The target is an amidohydrolase family protein from a Gammaproteobacteria bacterium.

Target sequence: MGPTFGFSLGATGQLIPALAALVLGGLFDRHENLKIVSVEAGCGFAAYLMDRLDEKHHFFRPLSLTPLAERPSDYIRRNCYFVAEPEERTISAMMDLVGEEHILWGSDYPHVDSRLDAADLMRESVGHESGKRLAGFLGENAMHVFNL

Starting binder: MSIPEDILRIRRAVYGDGDYSVNDDDDDEPWTFRVPDGADFDPSSNAVLIIHAEERADGRERPVLDLRRLPPPN

This is the structural model for those sequences.
Amino acid sequence: MGPTFGFSLGATGQLIPALAALVLGGLFDRHENLKIVSVEAGCGFAAYLMDRLDEKHHFFRPLSLTPLAERPSDYIRRNCYFVAEPEERTISAMMDLVGEEHILWGSDYPHVDSRLDAADLMRESVGHESGKRLAGFLGENAMHVFNL
Amino acid sequence: MSIPEDILRIRRAVYGDGDYSVNDDDDDEPWTFRVPDGADFDPSSNAVLIIHAEERADGRERPVLDLRRLPPPN
Repeated sequence: MGPTFGFSLGATGQLIPALAALVLGGLFDRHENLKIVSVEAGCGFAAYLMDRLDEKHHFFRPLSLTPLAERPSDYIRRNCYFVAEPEERTISAMMDLVGEEHILWGSDYPHVDSRLDAADLMRESVGHESGKRLAGFLGENAMHVFNL
Repeated sequence: MSIPEDILRIRRAVYGDGDYSVNDDDDDEPWTFRVPDGADFDPSSNAVLIIHAEERADGRERPVLDLRRLPPPN
């Protein structure tokens, strides 16, 4: 099994069940202001997860771990934040579907050369964005999430 | 119910009974769950749960749930 398979499925394949369990388990009904930040799996899976959980929650609701006050996607849009990868083509779509304040750029890299490369890739992905949405993505969203 | 207790309850509901505890990196854990010593997470606006994956010695990745206290808002 090559590195492409492992790196493509490792983080996402392990994060989805964990996040789904927390949402479906009613964590955000009991701790309504708790924030979850998903790191290193991109943001594009959020749309898939929202649709999948809503469908299965509706279909299997008598078997749910606990009754939910809202749909699973409502908790994702309210309580969940996603760190985008620089090359992701879906960043703007996830801003629309999840919420612009919930899509983060999470660079802890050394500042000089890696920042220049990331900035060029990010401009290709979100170059059409401007104003408050872009400023939020580039840093203000993360500052709000982490009370910085 | 505290945030750590609730997360452990949810983990048991999904993965069944087992020796699930915080800050335990046992290879049999489906999640690694990290909680800082002595931290107060009440109200939940003072908390964030960071979810990422770490590579284990066998090359497989496992979810890490890292619960952190936030500084007060500005």

All structures and binding effects here are computed, not measured.

The first step makes V14W, S44H, L70F and P72H in the starting binder, the initial reference. V14 meets target A21 and L70 meets target F146 and N147, while the other two graze the surface. The set is expected to weaken the complex. The larger rings find no new partners, F70 loses target N147, and neither histidine holds a contact.

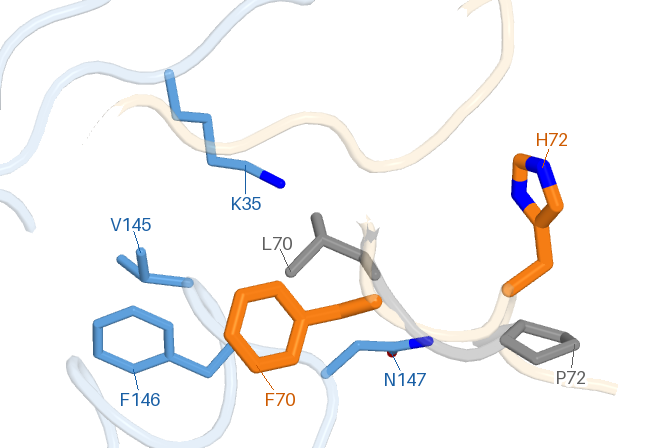
L70F and P72H near target F146 and N147, with old side chains gray, new ones orange and target residues blue. In every panel, a dashed line is a polar contact in that particular model; the description keeps to bonds found in a majority of the models.

Next come I3V, Y15F and W31L. Binder I3 rests against target H31 and L34, Y15 brushes target P17, and W31 reaches target A18. Grafting these onto the reference leaves its predicted grip about unchanged. V3 and L31 keep the same partners, suggesting that smaller hydrophobic residues suffice. The reference stays.

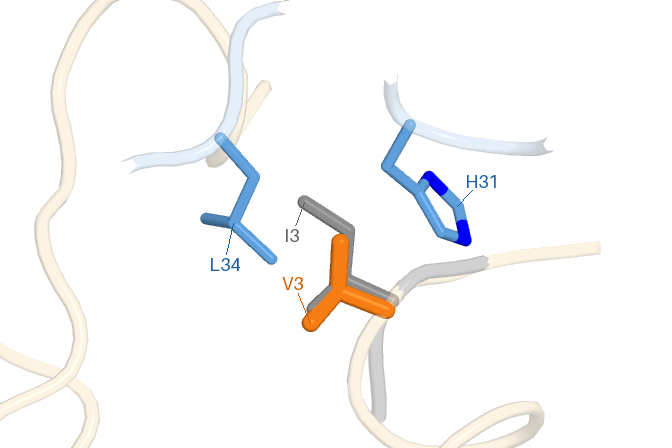
I3V beside target H31 and L34.

Step three combines R11M, L49V, I51L and R68Y. Binder strand residues L49 and I51 form backbone hydrogen bonds with target K35, V37 and V39. Both touch target I36, and I51 also meets L15. Neither arginine has a steady contact. The variant is predicted to bind more readily and becomes the reference. The strand pairing survives, M11 reaches target A18 and L22, and L51 adds A18 and L19. Fuller coverage of this nonpolar patch plausibly helps, though no substitution is isolated.

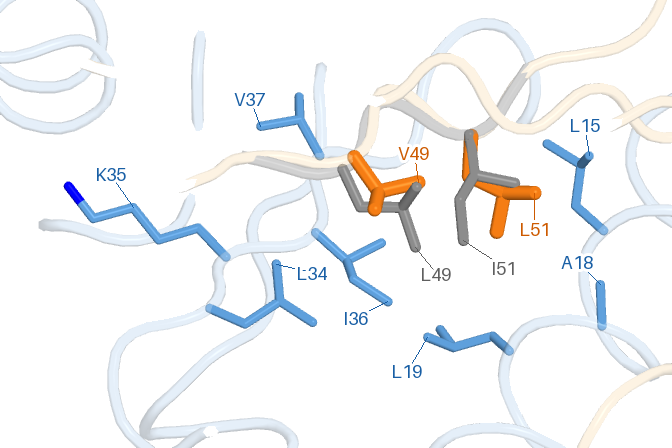
I51L and L49V against target L15, A18, L19 and I36.

Step four tries A39E, S44D and E61L. Binder A39 is free of the target, S44 grazes target N33, and E61 lies against target G10. Predicted binding falls below the reference. D44 hydrogen-bonds to target H31, but binder P43 loses its bond there, and M11 and L51 lose some packing. The new bond may cost more than it returns.

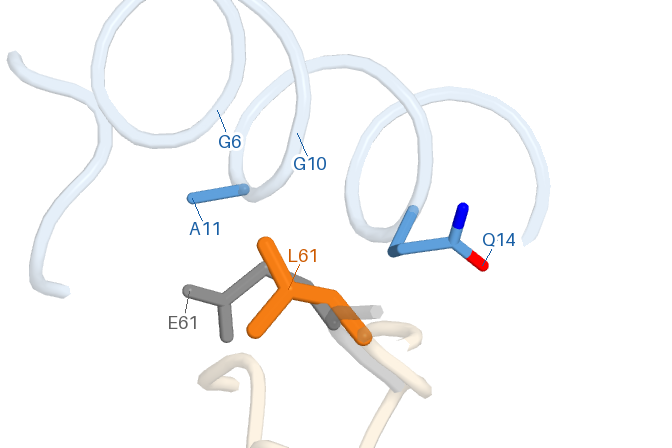
E61L near target G10 and A11.

Step five makes M11R, N23D, L51I and E61L. This undoes two substitutions at the target's nonpolar patch, changes the noncontacting N23 and revisits the position over target G10. The binding call is no predicted change, so the reference stays. R11 loses its contacts, but I51 retains target L15, L19 and I36, and binder W31 returns to target A18. Such compensation may explain the tie, which cautions against crediting M11 or L51 alone.

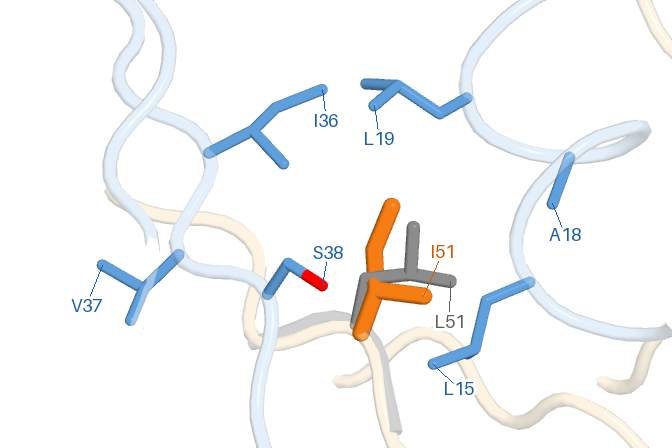
L51I among target L15, A18, L19 and I36.

In step six the substitutions are P43T, N46Y, A53N and L70Y. P43 bonds through its backbone to target H31, N46 skims target N33, A53 meets target A11 and E40, and L70 touches target F146. The modelled interaction suffers. T43 and N53 make fresh contacts, but the backbone bonds to target H31 and E40 disappear. A polar amide may also sit poorly against target L15.

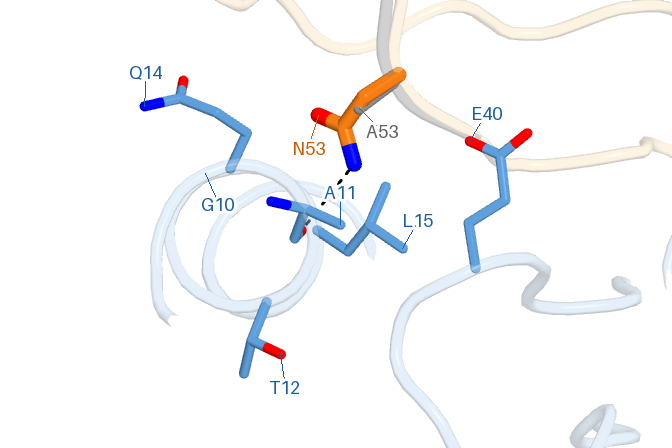
A53N near target A11, L15 and E40.

Step seven introduces M11Q, A47P, L51P and N74L. M11 and L51 cover the nonpolar patch, A47 pairs with target K35, and N74 grazes the target's C-terminus. These are expected to weaken the complex greatly. Q11 makes no steady contact, and P51 keeps only target I36. Proline lacks an amide hydrogen, and the bonds to target V37 and V39 vanish at this position, making L51P the likeliest cause.

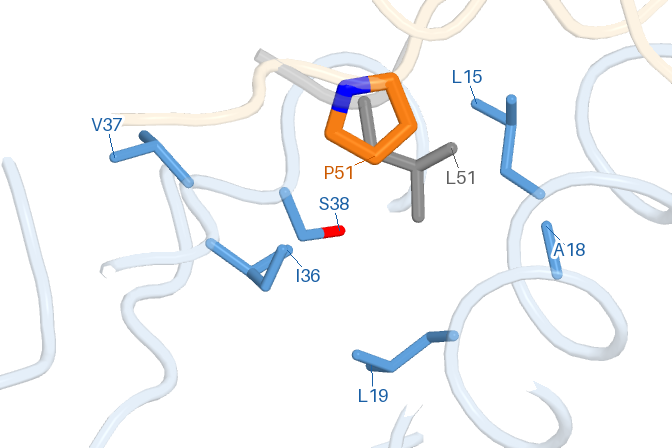
L51P beside target I36 and V37.

Step eight makes V48W, L70K and P73H. Binder V48 touches target K35 and F146, L70 shares F146, and P73 meets target N147. The predicted grip loosens sharply. W48 adds a hydrogen bond to target V145, but K70 and H73 disengage and binder P71 loses its bond to target N147. Lysine is probably a poor cover for the aromatic F146.

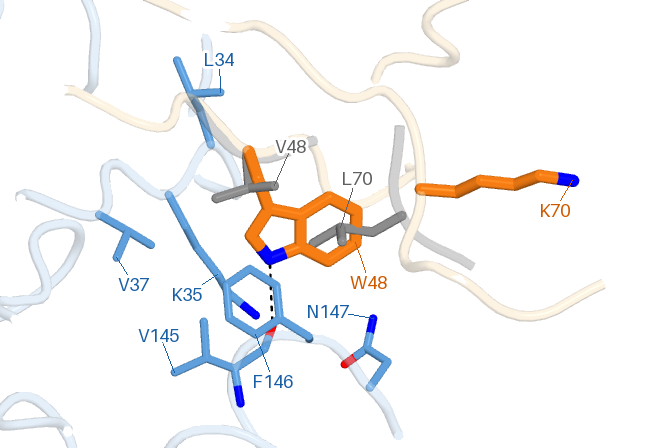
V48W and L70K around target V145, F146 and N147.

Step nine brings P43S, L51V, L65A and L70A. The old residues bond to target H31, fill the nonpolar patch, brush target L22 and cover target F146, respectively. The variant is predicted to bind far less readily. V51 preserves the strand pairing, but its side chain reaches only target L15, while A65 loses contact and S43 drops the bond. Shortening three leucines probably leaves the interface underpacked.

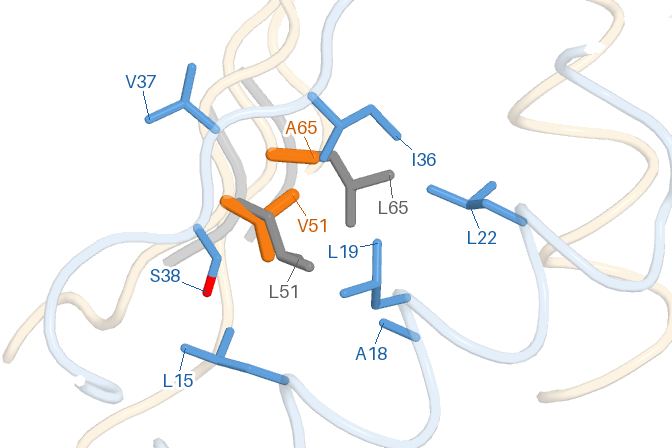
L51V and L65A facing target L15, L19 and L22.

Step ten tests S2T, V35L and E61L. Binder S2 skims target H31, V35 has no steady contact, and E61 meets target G10. Predicted binding is flat, and the reference stays. L61 touches target G10 and A11. With two ties now containing E61L, the loss in step four more likely involves A39E or S44D.

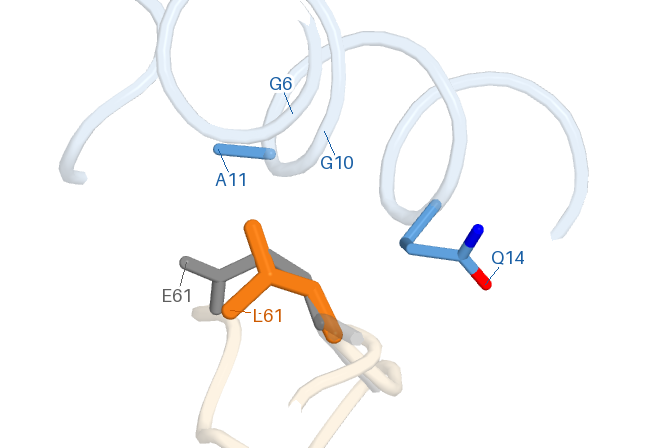
E61L over target G10, A11 and Q14.

Step eleven combines V49D, E61R and P63A. V49 pairs with target K35 and V37, while E61 and P63 touch target G10 and Q14. The computed call is a large loss, and the binder finds no reliable placement, so new contacts cannot be read. Aspartate is a plausible cause, since it favors strands poorly and would put a charge near target I36.

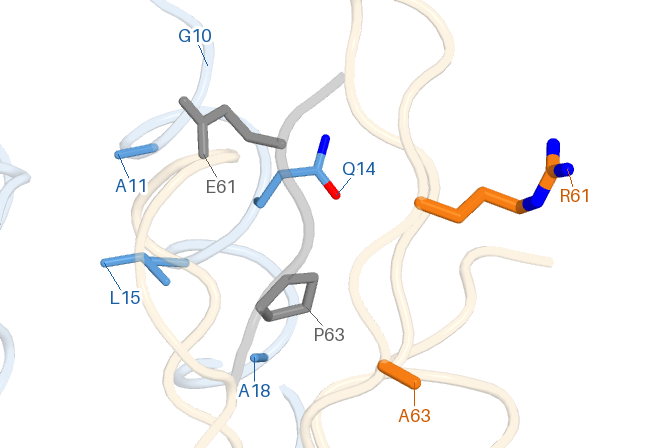
P63A and E61R near target G10 and Q14, with the variant laid onto the earlier design's pose.

Step twelve makes Y15W, L51F, R62Q and L70F. Binder Y15 and R62 only graze the target helix around Q14, whereas L51 and L70 occupy their hydrophobic sites. The modelled interaction suffers badly. W15 gains target P17, A18 and A21, but F51 loses A18, L19 and I36. A rigid ring seems unable to fit where leucine does.

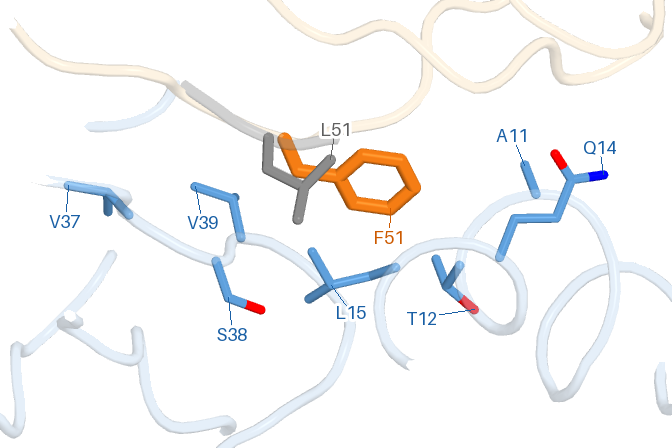
L51F near target L15, V37 and V39.

Step thirteen tries D6E, P43K and E61Q. D6 forms a salt bridge with target R30 and a hydrogen bond with H31, which P43 also bonds, and E61 meets target G10. The complex is expected to stay about as strong, so nothing is carried forward. E6 preserves the salt bridge. Both bonds to target H31 go, but the backbone of binder M1 supplies another, perhaps compensating.

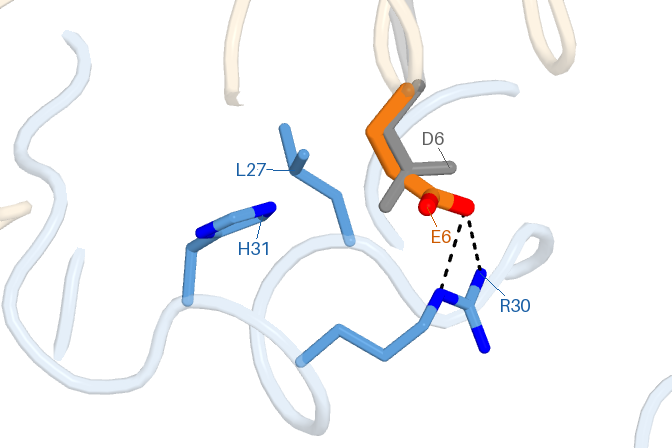
D6E beside target L27, R30 and H31.

Step fourteen introduces D6T, I10T, M11L and L51Y. Alongside the D6 salt bridge, binder I10 spans target A21, L22, G25 and L27, and M11 and L51 share the nonpolar patch. The predicted grip loosens. T6 cannot form the salt bridge, T10 loses target G25 and L27, L11 loses A18, and Y51 loses L19 and I36. Any of these could contribute.

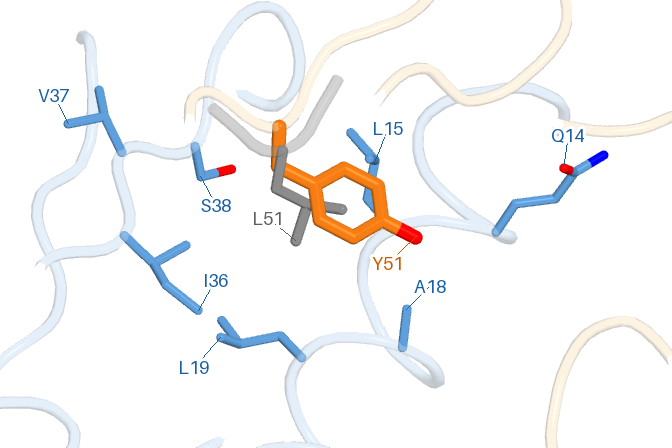
L51Y near target L15, A18, L19 and I36.

Step fifteen makes I7F, H52N and R62N. Binder I7 touches target L27, H52 touches V39, and R62 grazes Q14. The variant is predicted to bind much less readily. F7 trades target L27 for L22, binder D6 loses packing against target R30, and binder A53 loses its bond to target E40. The ring may displace the helix, though the contacts hardly explain so large a drop.

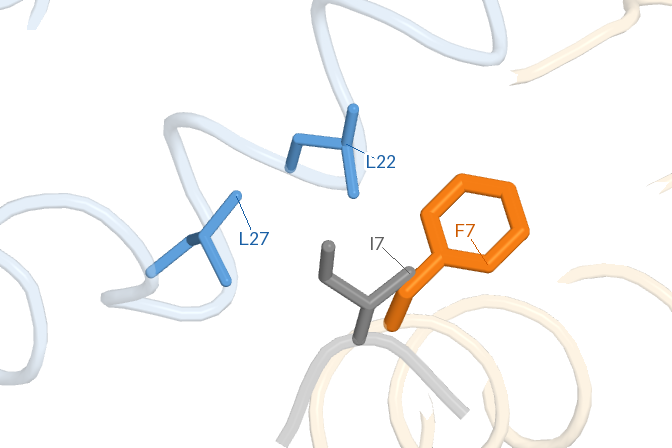
I7F beside target L22 and L27.

Step sixteen makes V14A, Y20A and P63A. V14 meets target A21, Y20 has no steady contact, and P63 touches target Q14. Predicted binding rises, and this becomes the reference. A63 keeps its partner and A14 only skims its own, so contacts do not explain the gain. Its tolerance here does make P63A a less likely cause of the loss in step eleven.

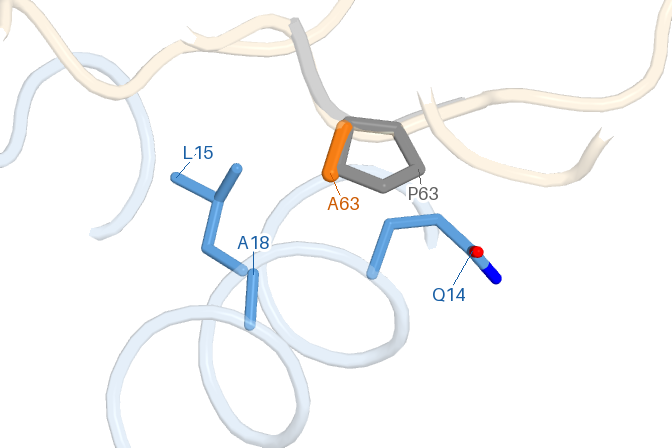
P63A beside target Q14, L15 and A18.

This last reference is the best design overall and is predicted to bind far better than the start. It carries R11M, V14A, Y20A, L49V, I51L, P63A and R68Y.

Final binder: MSIPEDILRIMRAAYGDGDASVNDDDDDEPWTFRVPDGADFDPSSNAVVILHAEERADGRERAVLDLYRLPPPN

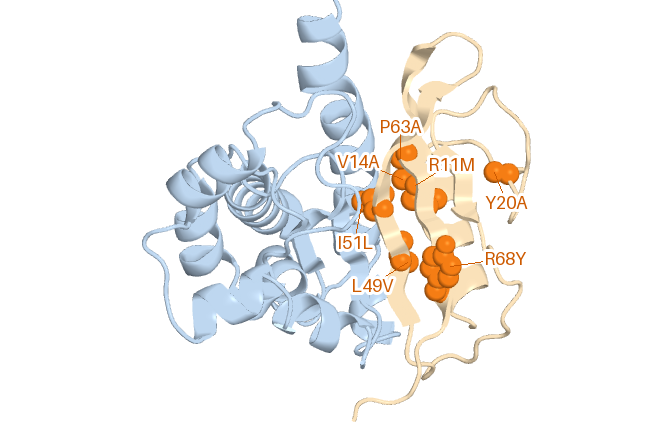
The final complex, with the target pale blue, the binder pale orange and side chains that differ from the start as orange spheres.

The predictions favor a binder strand that pairs with target K35, V37 and V39, with valine or leucine at binder position 49 and leucine or isoleucine at 51. Proline, valine and aromatics at 51 appear only in losing variants, as does aspartate at 49. On the binder helix, they favor an acid at 6 for target R30 and aliphatic residues at 3, 7 and 10 for the surface from A21 to L34. Methionine at 11 fits against target A18 and L22 but appears dispensable.

Near target F146, the favored designs keep binder V48 and L70. They also keep alanine at 53, and accept alanine at 14 and 63 and leucine or glutamine at 61. Added bulk and new hydrogen bonds are best avoided when they cost existing packing or backbone bonds. Every step changes several residues, so these preferences remain inferences.